# Designing a minibinder against 2-iminobutanoate/2-iminopropanoate deaminase

A phenylalanine on a strand near the N-terminus marked this site on 2-iminobutanoate/2-iminopropanoate deaminase, from leotiomyceta. All structures and outcomes here were computed, and none was measured in an assay.

Target sequence: MSSQGTFRRAAVVFTKKAPAPLPVFSQALKANNMVYVSGNVGIDPATGKLQEGVGAQTTQILNNLKAILEQAGSSLDKVIKVNVFVTDMGKFAEMNKAYLGVFEEPQPVRTCVQISVLPFEAEVEMECQALQ

Starting 76-residue binder: MRRISAEELARELLEADDYTAEGEFDSYDPDRDRSRWHAVVTVDGRDFEAELEFDGEVLDPPEALERLIEKAREEQ

In silico complex, binder last:
Amino acid sequence: MSSQGTFRRAAVVFTKKAPAPLPVFSQALKANNMVYVSGNVGIDPATGKLQEGVGAQTTQILNNLKAILEQAGSSLDKVIKVNVFVTDMGKFAEMNKAYLGVFEEPQPVRTCVQISVLPFEAEVEMECQALQ
Amino acid sequence: MRRISAEELARELLEADDYTAEGEFDSYDPDRDRSRWHAVVTVDGRDFEAELEFDGEVLDPPEALERLIEKAREEQ
Repeated sequence: MSSQGTFRRAAVVFTKKAPAPLPVFSQALKANNMVYVSGNVGIDPATGKLQEGVGAQTTQILNNLKAILEQAGSSLDKVIKVNVFVTDMGKFAEMNKAYLGVFEEPQPVRTCVQISVLPFEAEVEMECQALQ
Repeated sequence: MRRISAEELARELLEADDYTAEGEFDSYDPDRDRSRWHAVVTVDGRDFEAELEFDGEVLDPPEALERLIEKAREEQ
């Protein structure tokens, strides 16, 4: 199957209600009846400031993901998978406390791993995939 | 849906608060080395369509969009 015979259809999504992407990635793409959302840290898009602590950062991330999903015509309740990256797994319970109650049942599938460093000295980052 | 020029579309995207932009590849002319695309976009709640043309074989919607916006910035 040649590349000329296959259309690559993706819609590029942008909103000022979430932190602006860098030139090397999009906030989200819509393709294959899915929304793919880039990793977000807990920066308030209105102030450009990282929130303090893993709990407040988690809440801000989920608000940022919500804004991007809604611009894409989706919503948090259409999220099927979340990937979570933390710099300190000792704060797993604190992150989960802020995460709890944001998604309706059934909960999205989730991976959480510890990594060494995140941008802006963030304590947590999340990306997700959702249905359109 | 309003038809606008590629230049008008690029200016709308540069000024937008929110957009969702979808491109559909139409054709590639190997003799001229040019690609044609049809864009369907929603910009701040307004729906537009435009015909786009690029030098080279452009097959990827994010690349097509970026080239359109970059060209408009350079012409400011």

The binder laid its first strand alongside that target strand, with its second helix resting nearby. Each design made swaps in the reference, the best binder up to that point.

1. Binder loop residue Glu57, which had no lasting target contact, was swapped to Leu. Predicted engagement of the target waned, and the starting binder remained the reference. The variant could not be placed reliably, so no contact explained the loss.

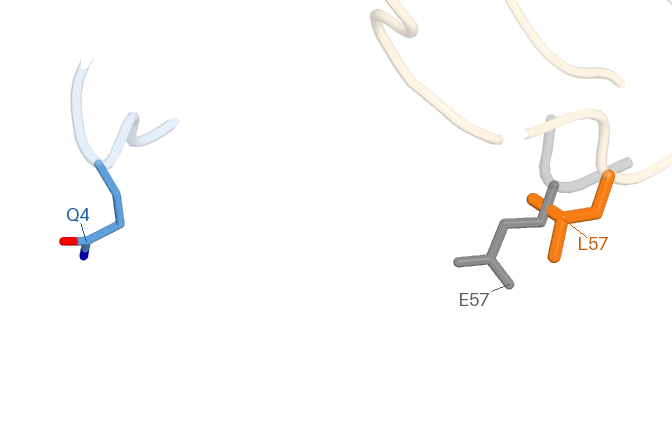
Glu57 to Leu near target Gln4, with the old side chain gray, the new one orange and target residues blue. Only one of the repeated predictions is pictured each time, with dashes for its possible hydrogen bonds; some don't hold up in repeat predictions, and the text doesn't count them.

2. Two swaps came together, Thr20 to Val in the first strand and Leu59 to Pro in a loop. Thr20 had hydrogen-bonded to target Gln71, while Leu59 had grazed target Arg8. Predicted affinity rose far above the reference's, and this design took its place. Val20 packed against target Val13 and Gln71, Pro59 brushed target Phe7, and binder Gly23 and Phe25 gained backbone hydrogen bonds to target Ala10 and Arg8. Longer strand pairing probably helped, though neither swap could be credited alone.

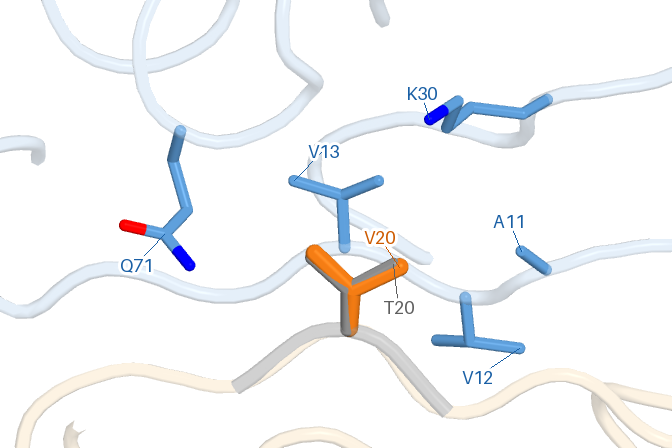
Thr20 to Val, with target Ala11, Val12, Val13, Lys30 and Gln71.

3. Gly23, whose backbone paired with target Ala10, was swapped to Leu. The modelled binder gripped far more tightly and became the reference. Leu23 kept that bond, while binder Phe25 and Val58 gained contacts with target Gln4. Leucine is less flexible than glycine and may have steadied the strand.

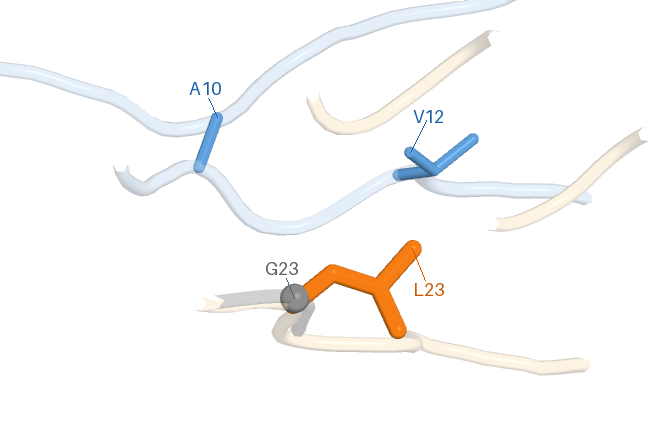
Gly23 to Leu, with target Ala10 and Val12.

4. Pro62, in the second helix against target Leu29, was swapped to Val. Expected binding was on par with the reference's, and the swap was not kept. Val62 also rested on Leu29, suggesting that either small nonpolar side chain could serve.

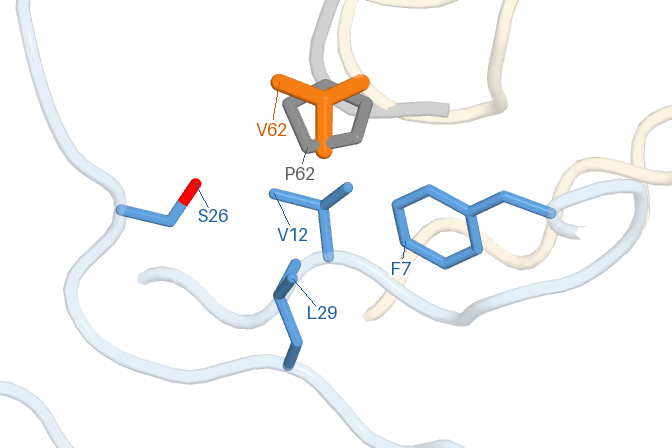
Pro62 to Val, with target Phe7, Val12, Ser26 and Leu29.

5. Leu23 to Phe was combined with Trp37 to Tyr. Leu23 had paired with target Ala10, and Trp37, in the second strand, had skimmed target Gln4, Phe7 and Arg8. The predicted interaction lost strength, and both swaps were dropped. Phe23 retained the pairing, but Tyr37 made no persistent contact, and binder Glu24 lost its salt bridge to target Arg9. Either swap could have been responsible.

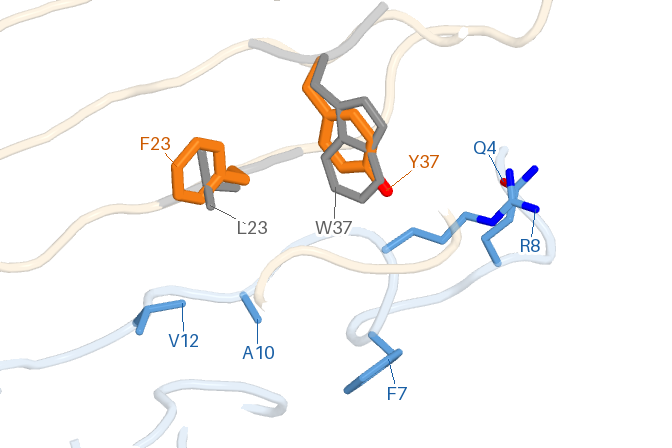
Leu23 to Phe and Trp37 to Tyr, with target Gln4, Phe7, Arg8, Ala10 and Val12.

6. Ala21, backbone-bonded to target Val12, was swapped to Met. The computed affinity trailed the reference's by a wide margin, so Ala stayed. Met21 kept the bond, but binder Glu22 left target Ala11, and the contacts with target Gln4 disappeared. The longer side chain may have fitted poorly and shifted its neighbours.

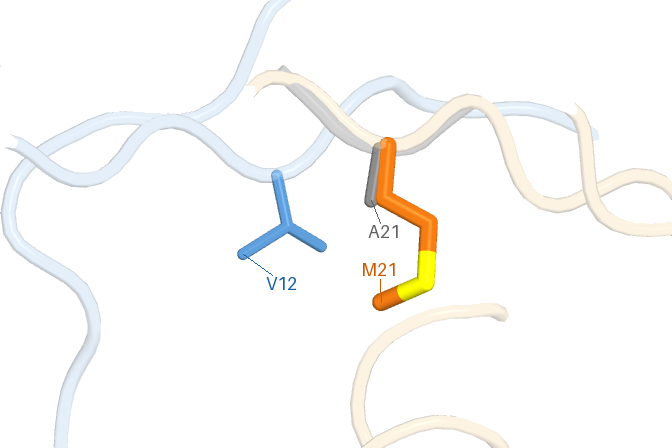
Ala21 to Met, with target Val12.

7. Asp18 to Glu came with Glu24 to Leu, both in the first strand. Asp18 had hydrogen-bonded to target Thr15, and Glu24 had formed a salt bridge with target Arg9. Predicted engagement fell sharply, and neither swap was kept. The new residues still packed against those partners, but both polar links vanished, as did backbone bonds to target Ala10 and Arg8. Frayed strand pairing was a plausible cause, though the swaps' shares were unknown.

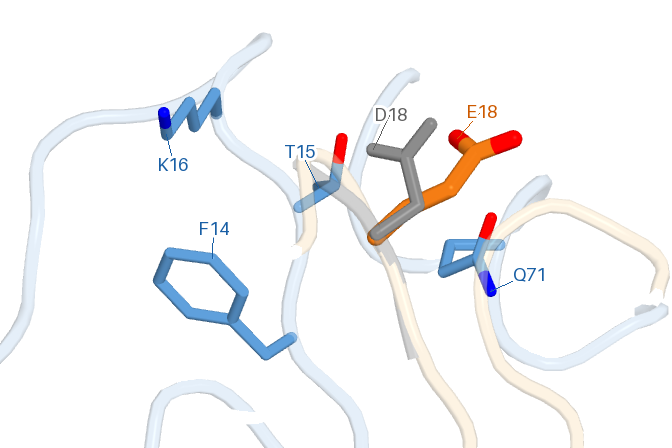
Asp18 to Glu, with target Phe14, Thr15, Lys16 and Gln71.

8. Tyr19, which lay against target Val12 and Phe14 and paired with the latter's backbone, was swapped to His. Predicted affinity sank below the reference's, so Tyr stayed. His19 held on to Phe14 but no longer packed on Val12. Its smaller, more polar ring probably covered this hydrophobic patch less well.

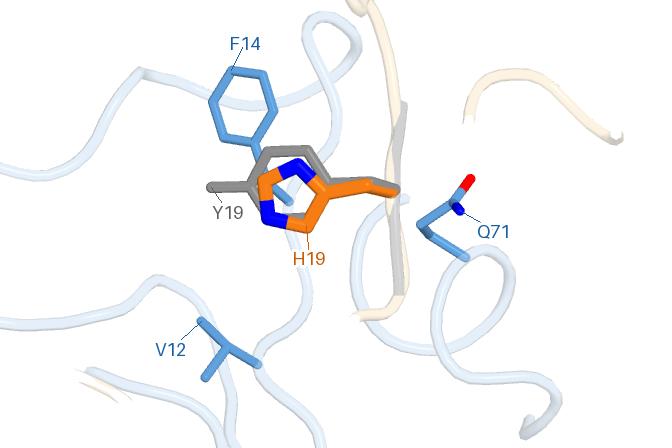
Tyr19 to His, with target Val12, Phe14 and Gln71.

9. Glu22, salt-bridged to target Arg9 and touching target Ala11, was swapped to Phe. The modelled grip was about as tight as before, and the reference stood. Phe22 packed against target Arg9 and Ala10, perhaps making up for the lost charge pair.

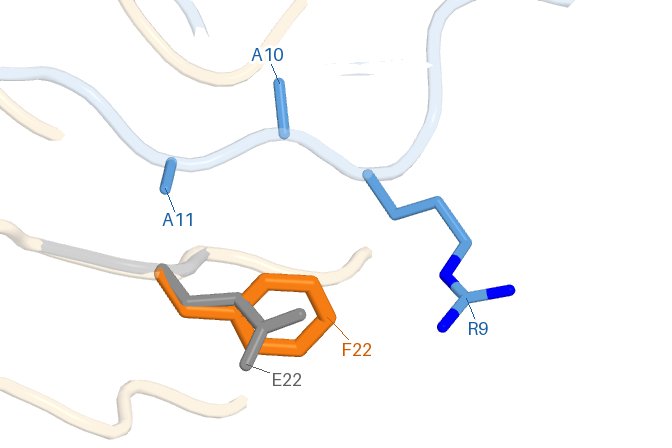
Glu22 to Phe, with target Arg9, Ala10 and Ala11.

10. Asp60, a loop residue leaning on target Phe7, was swapped to Asn. Expected binding matched the reference's, and Asp was retained. The similarly shaped Asn60 made the same contact, so the charge seemed unimportant.

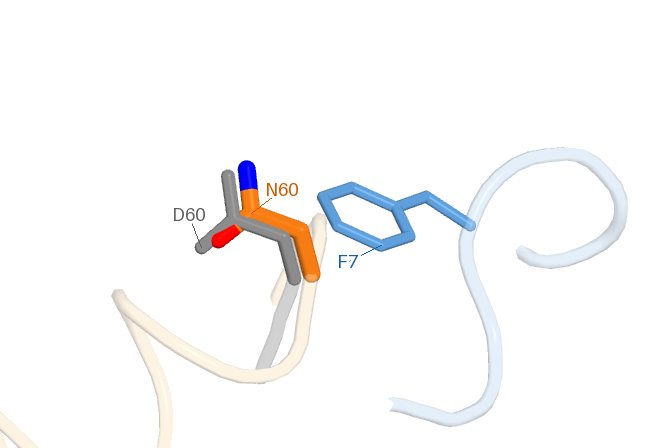
Asp60 to Asn, with target Phe7.

11. Phe25 to Tyr was tried together with Asp60 to Asn. Phe25 had packed on target Gln4 and Arg8, and Asp60 on target Phe7. The predicted interaction kept roughly its strength, leaving the reference unchanged. Asn60 stayed on Phe7, and Tyr25 kept its packing and backbone bond with Arg8. The contacts with Gln4 were lost, apparently at little cost.

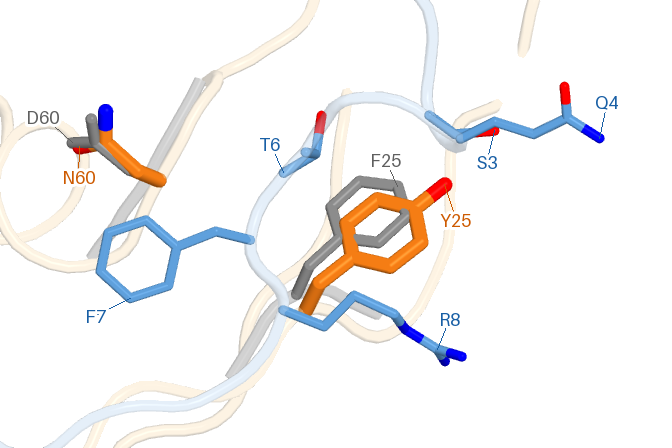
Phe25 to Tyr and Asp60 to Asn, with target Ser3, Gln4, Thr6, Phe7 and Arg8.

12. Glu24, salt-bridged to target Arg9, was swapped to Lys. The computed affinity roughly equalled the reference's, and Glu stayed. Lys24 still packed against Arg9 despite their like charges, while binder Trp37 and Pro61 gained contact with target Arg8. The salt bridge therefore looked dispensable.

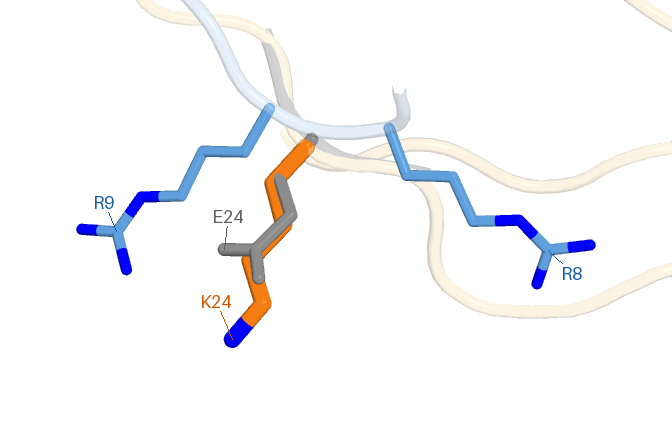
Glu24 to Lys, with target Arg8 and Arg9.

13. Val58, whose loop backbone hydrogen-bonded to target Gln4, was swapped to Asp. Predicted engagement weakened, and the swap was discarded. Asp58 gained a hydrogen bond to target Thr6 and a salt bridge to target Arg8, but binder Asp60 left target Phe7 and binder Pro61 left target Arg9. The new polar links may not have repaid the disturbed packing.

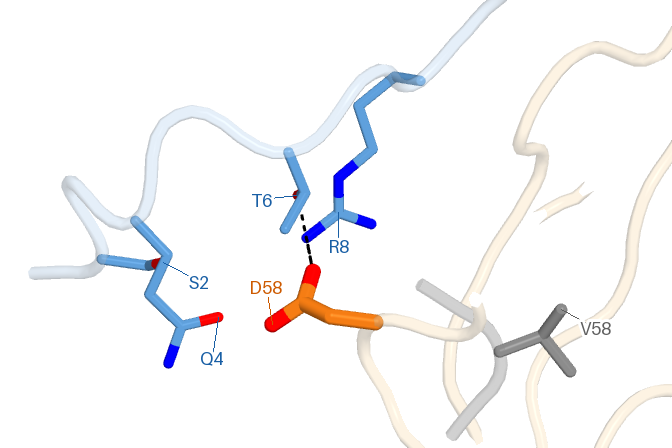
Val58 to Asp, with the old binder laid onto the new pose near target Ser2, Gln4, Thr6 and Arg8.

14. Ala21 to Phe was paired with Pro59 to His. Ala21 had bonded to the backbone of target Val12, while Pro59 had only brushed target Gln4 and Phe7. Predicted affinity dropped far below the reference's, and neither swap survived. Phe21 kept the bond and added packing on Val12, His59 touched the target lightly, and binder Pro61 left target Arg9. Crowding at position 21 would fit the methionine result, but His59 could also have contributed.

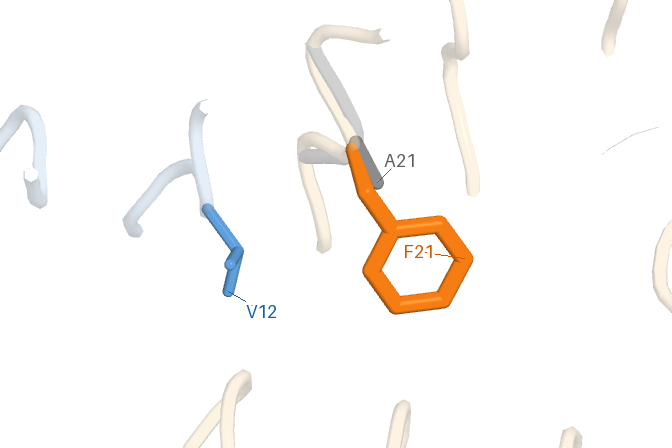
Ala21 to Phe, with target Val12.

15. Tyr19, covering target Val12 and Phe14, was swapped to Phe. The modelled binder held on about as tightly as the reference, which was retained. Phe19 preserved the packing and the backbone bond, suggesting that the ring mattered more than the hydroxyl.

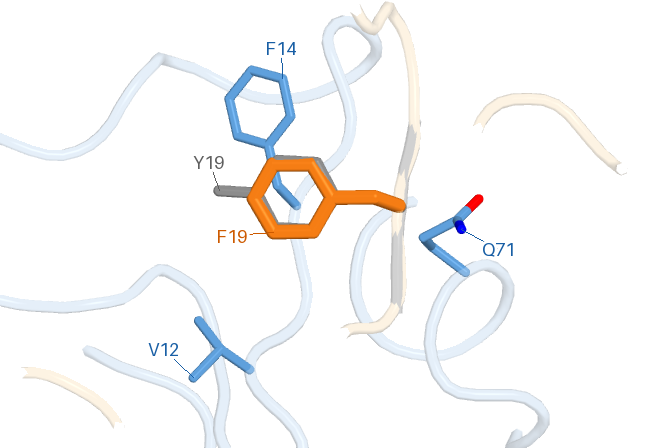
Tyr19 to Phe, with target Val12, Phe14 and Gln71.

16. Tyr19, on that same patch of target Val12 and Phe14, was swapped to Arg. Expected binding was far weaker than the reference's, so Tyr stayed. No trustworthy pose emerged, but a flexible, charged side chain was presumably a poor substitute for a ring on this nonpolar surface.

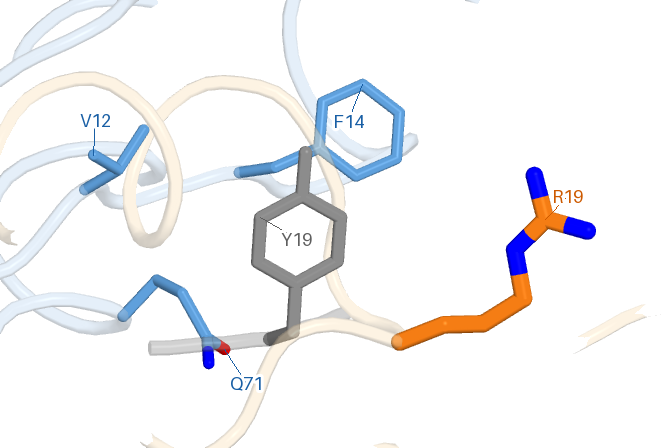
Tyr19 to Arg, with the variant laid onto the earlier design's pose near target Val12, Phe14 and Gln71.

17. Ala21, paired with target Val12, was swapped to Val. The predicted interaction held about level, and the reference stood. Val21 kept the backbone bond, although binder Tyr19 lost its packing on Val12. Compact, strand-favoring valine apparently fitted where methionine had not.

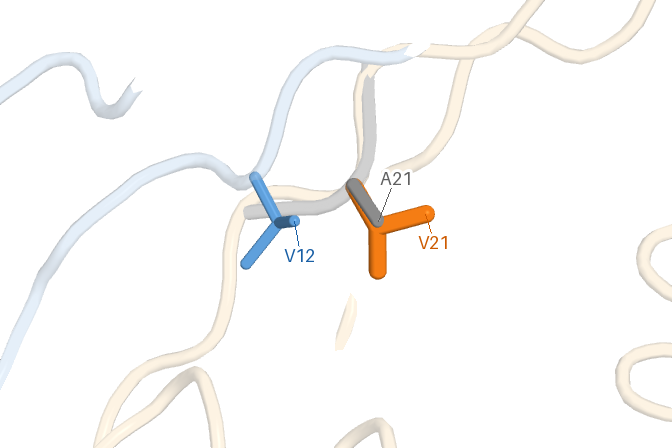
Ala21 to Val, with target Val12.

18. Pro61, in the second helix against target Phe7, Arg9 and Ala10, was swapped to Phe. The computed affinity fell short of the reference's, so Pro stayed. Phe61 bonded to the backbone of Phe7 and packed on that residue and target Ala10, Ala11 and Val12, but binder Pro62 lost target Leu29. The bulky ring may have pushed the helix out of position.

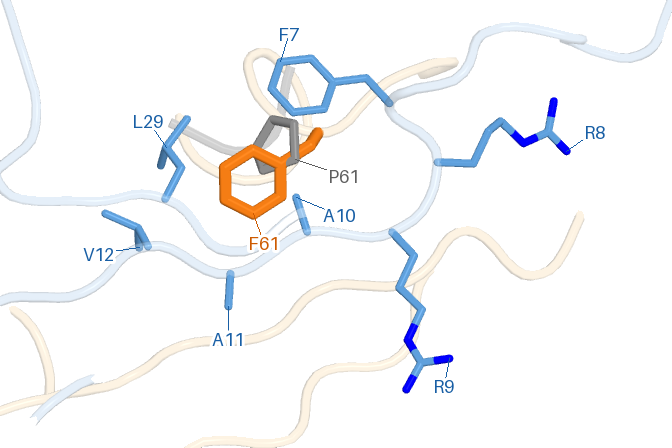
Pro61 to Phe, with target Phe7, Arg8, Arg9, Ala10, Ala11, Val12 and Leu29.

Design 3 was the best overall, carrying Thr20 to Val, Gly23 to Leu and Leu59 to Pro. It was predicted to bind far better than the starting binder, with a confidently modelled interface.

Final binder: MRRISAEELARELLEADDYVAELEFDSYDPDRDRSRWHAVVTVDGRDFEAELEFDGEVPDPPEALERLIEKAREEQ

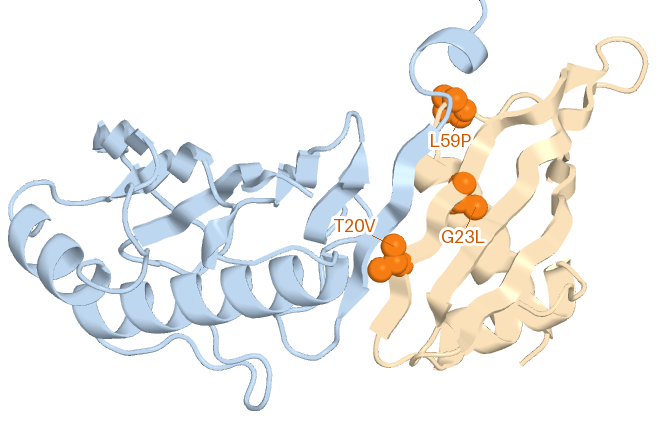
The whole final complex, with the target pale blue, the binder pale orange and the side chains that differ from the start as orange spheres.

The predictions favored a binder strand, residues 17 to 25, paired along the target's backbone from Lys16 to Arg8. On that strand they favored Tyr or Phe at 19 over target Val12 and Phe14, compact Ala or Val at 21, and Leu rather than Gly at 23. Val20 and Pro59 were supported only as a pair. Binder Asp17 and Asp18 supplied polar links to target Lys16 and Thr15, though neither was tested alone. In the second helix, Pro61 and a small nonpolar residue at 62 suited the surface around target Phe7 and Leu29, with binder Leu65 on target Val12.

The charges at binder positions 22, 24 and 60 could each be changed with little predicted effect. The swaps to avoid were His or Arg at 19, bulky side chains at 21 or 61, Leu at 57 and Asp at 58, along with combinations that shortened the strand pairing.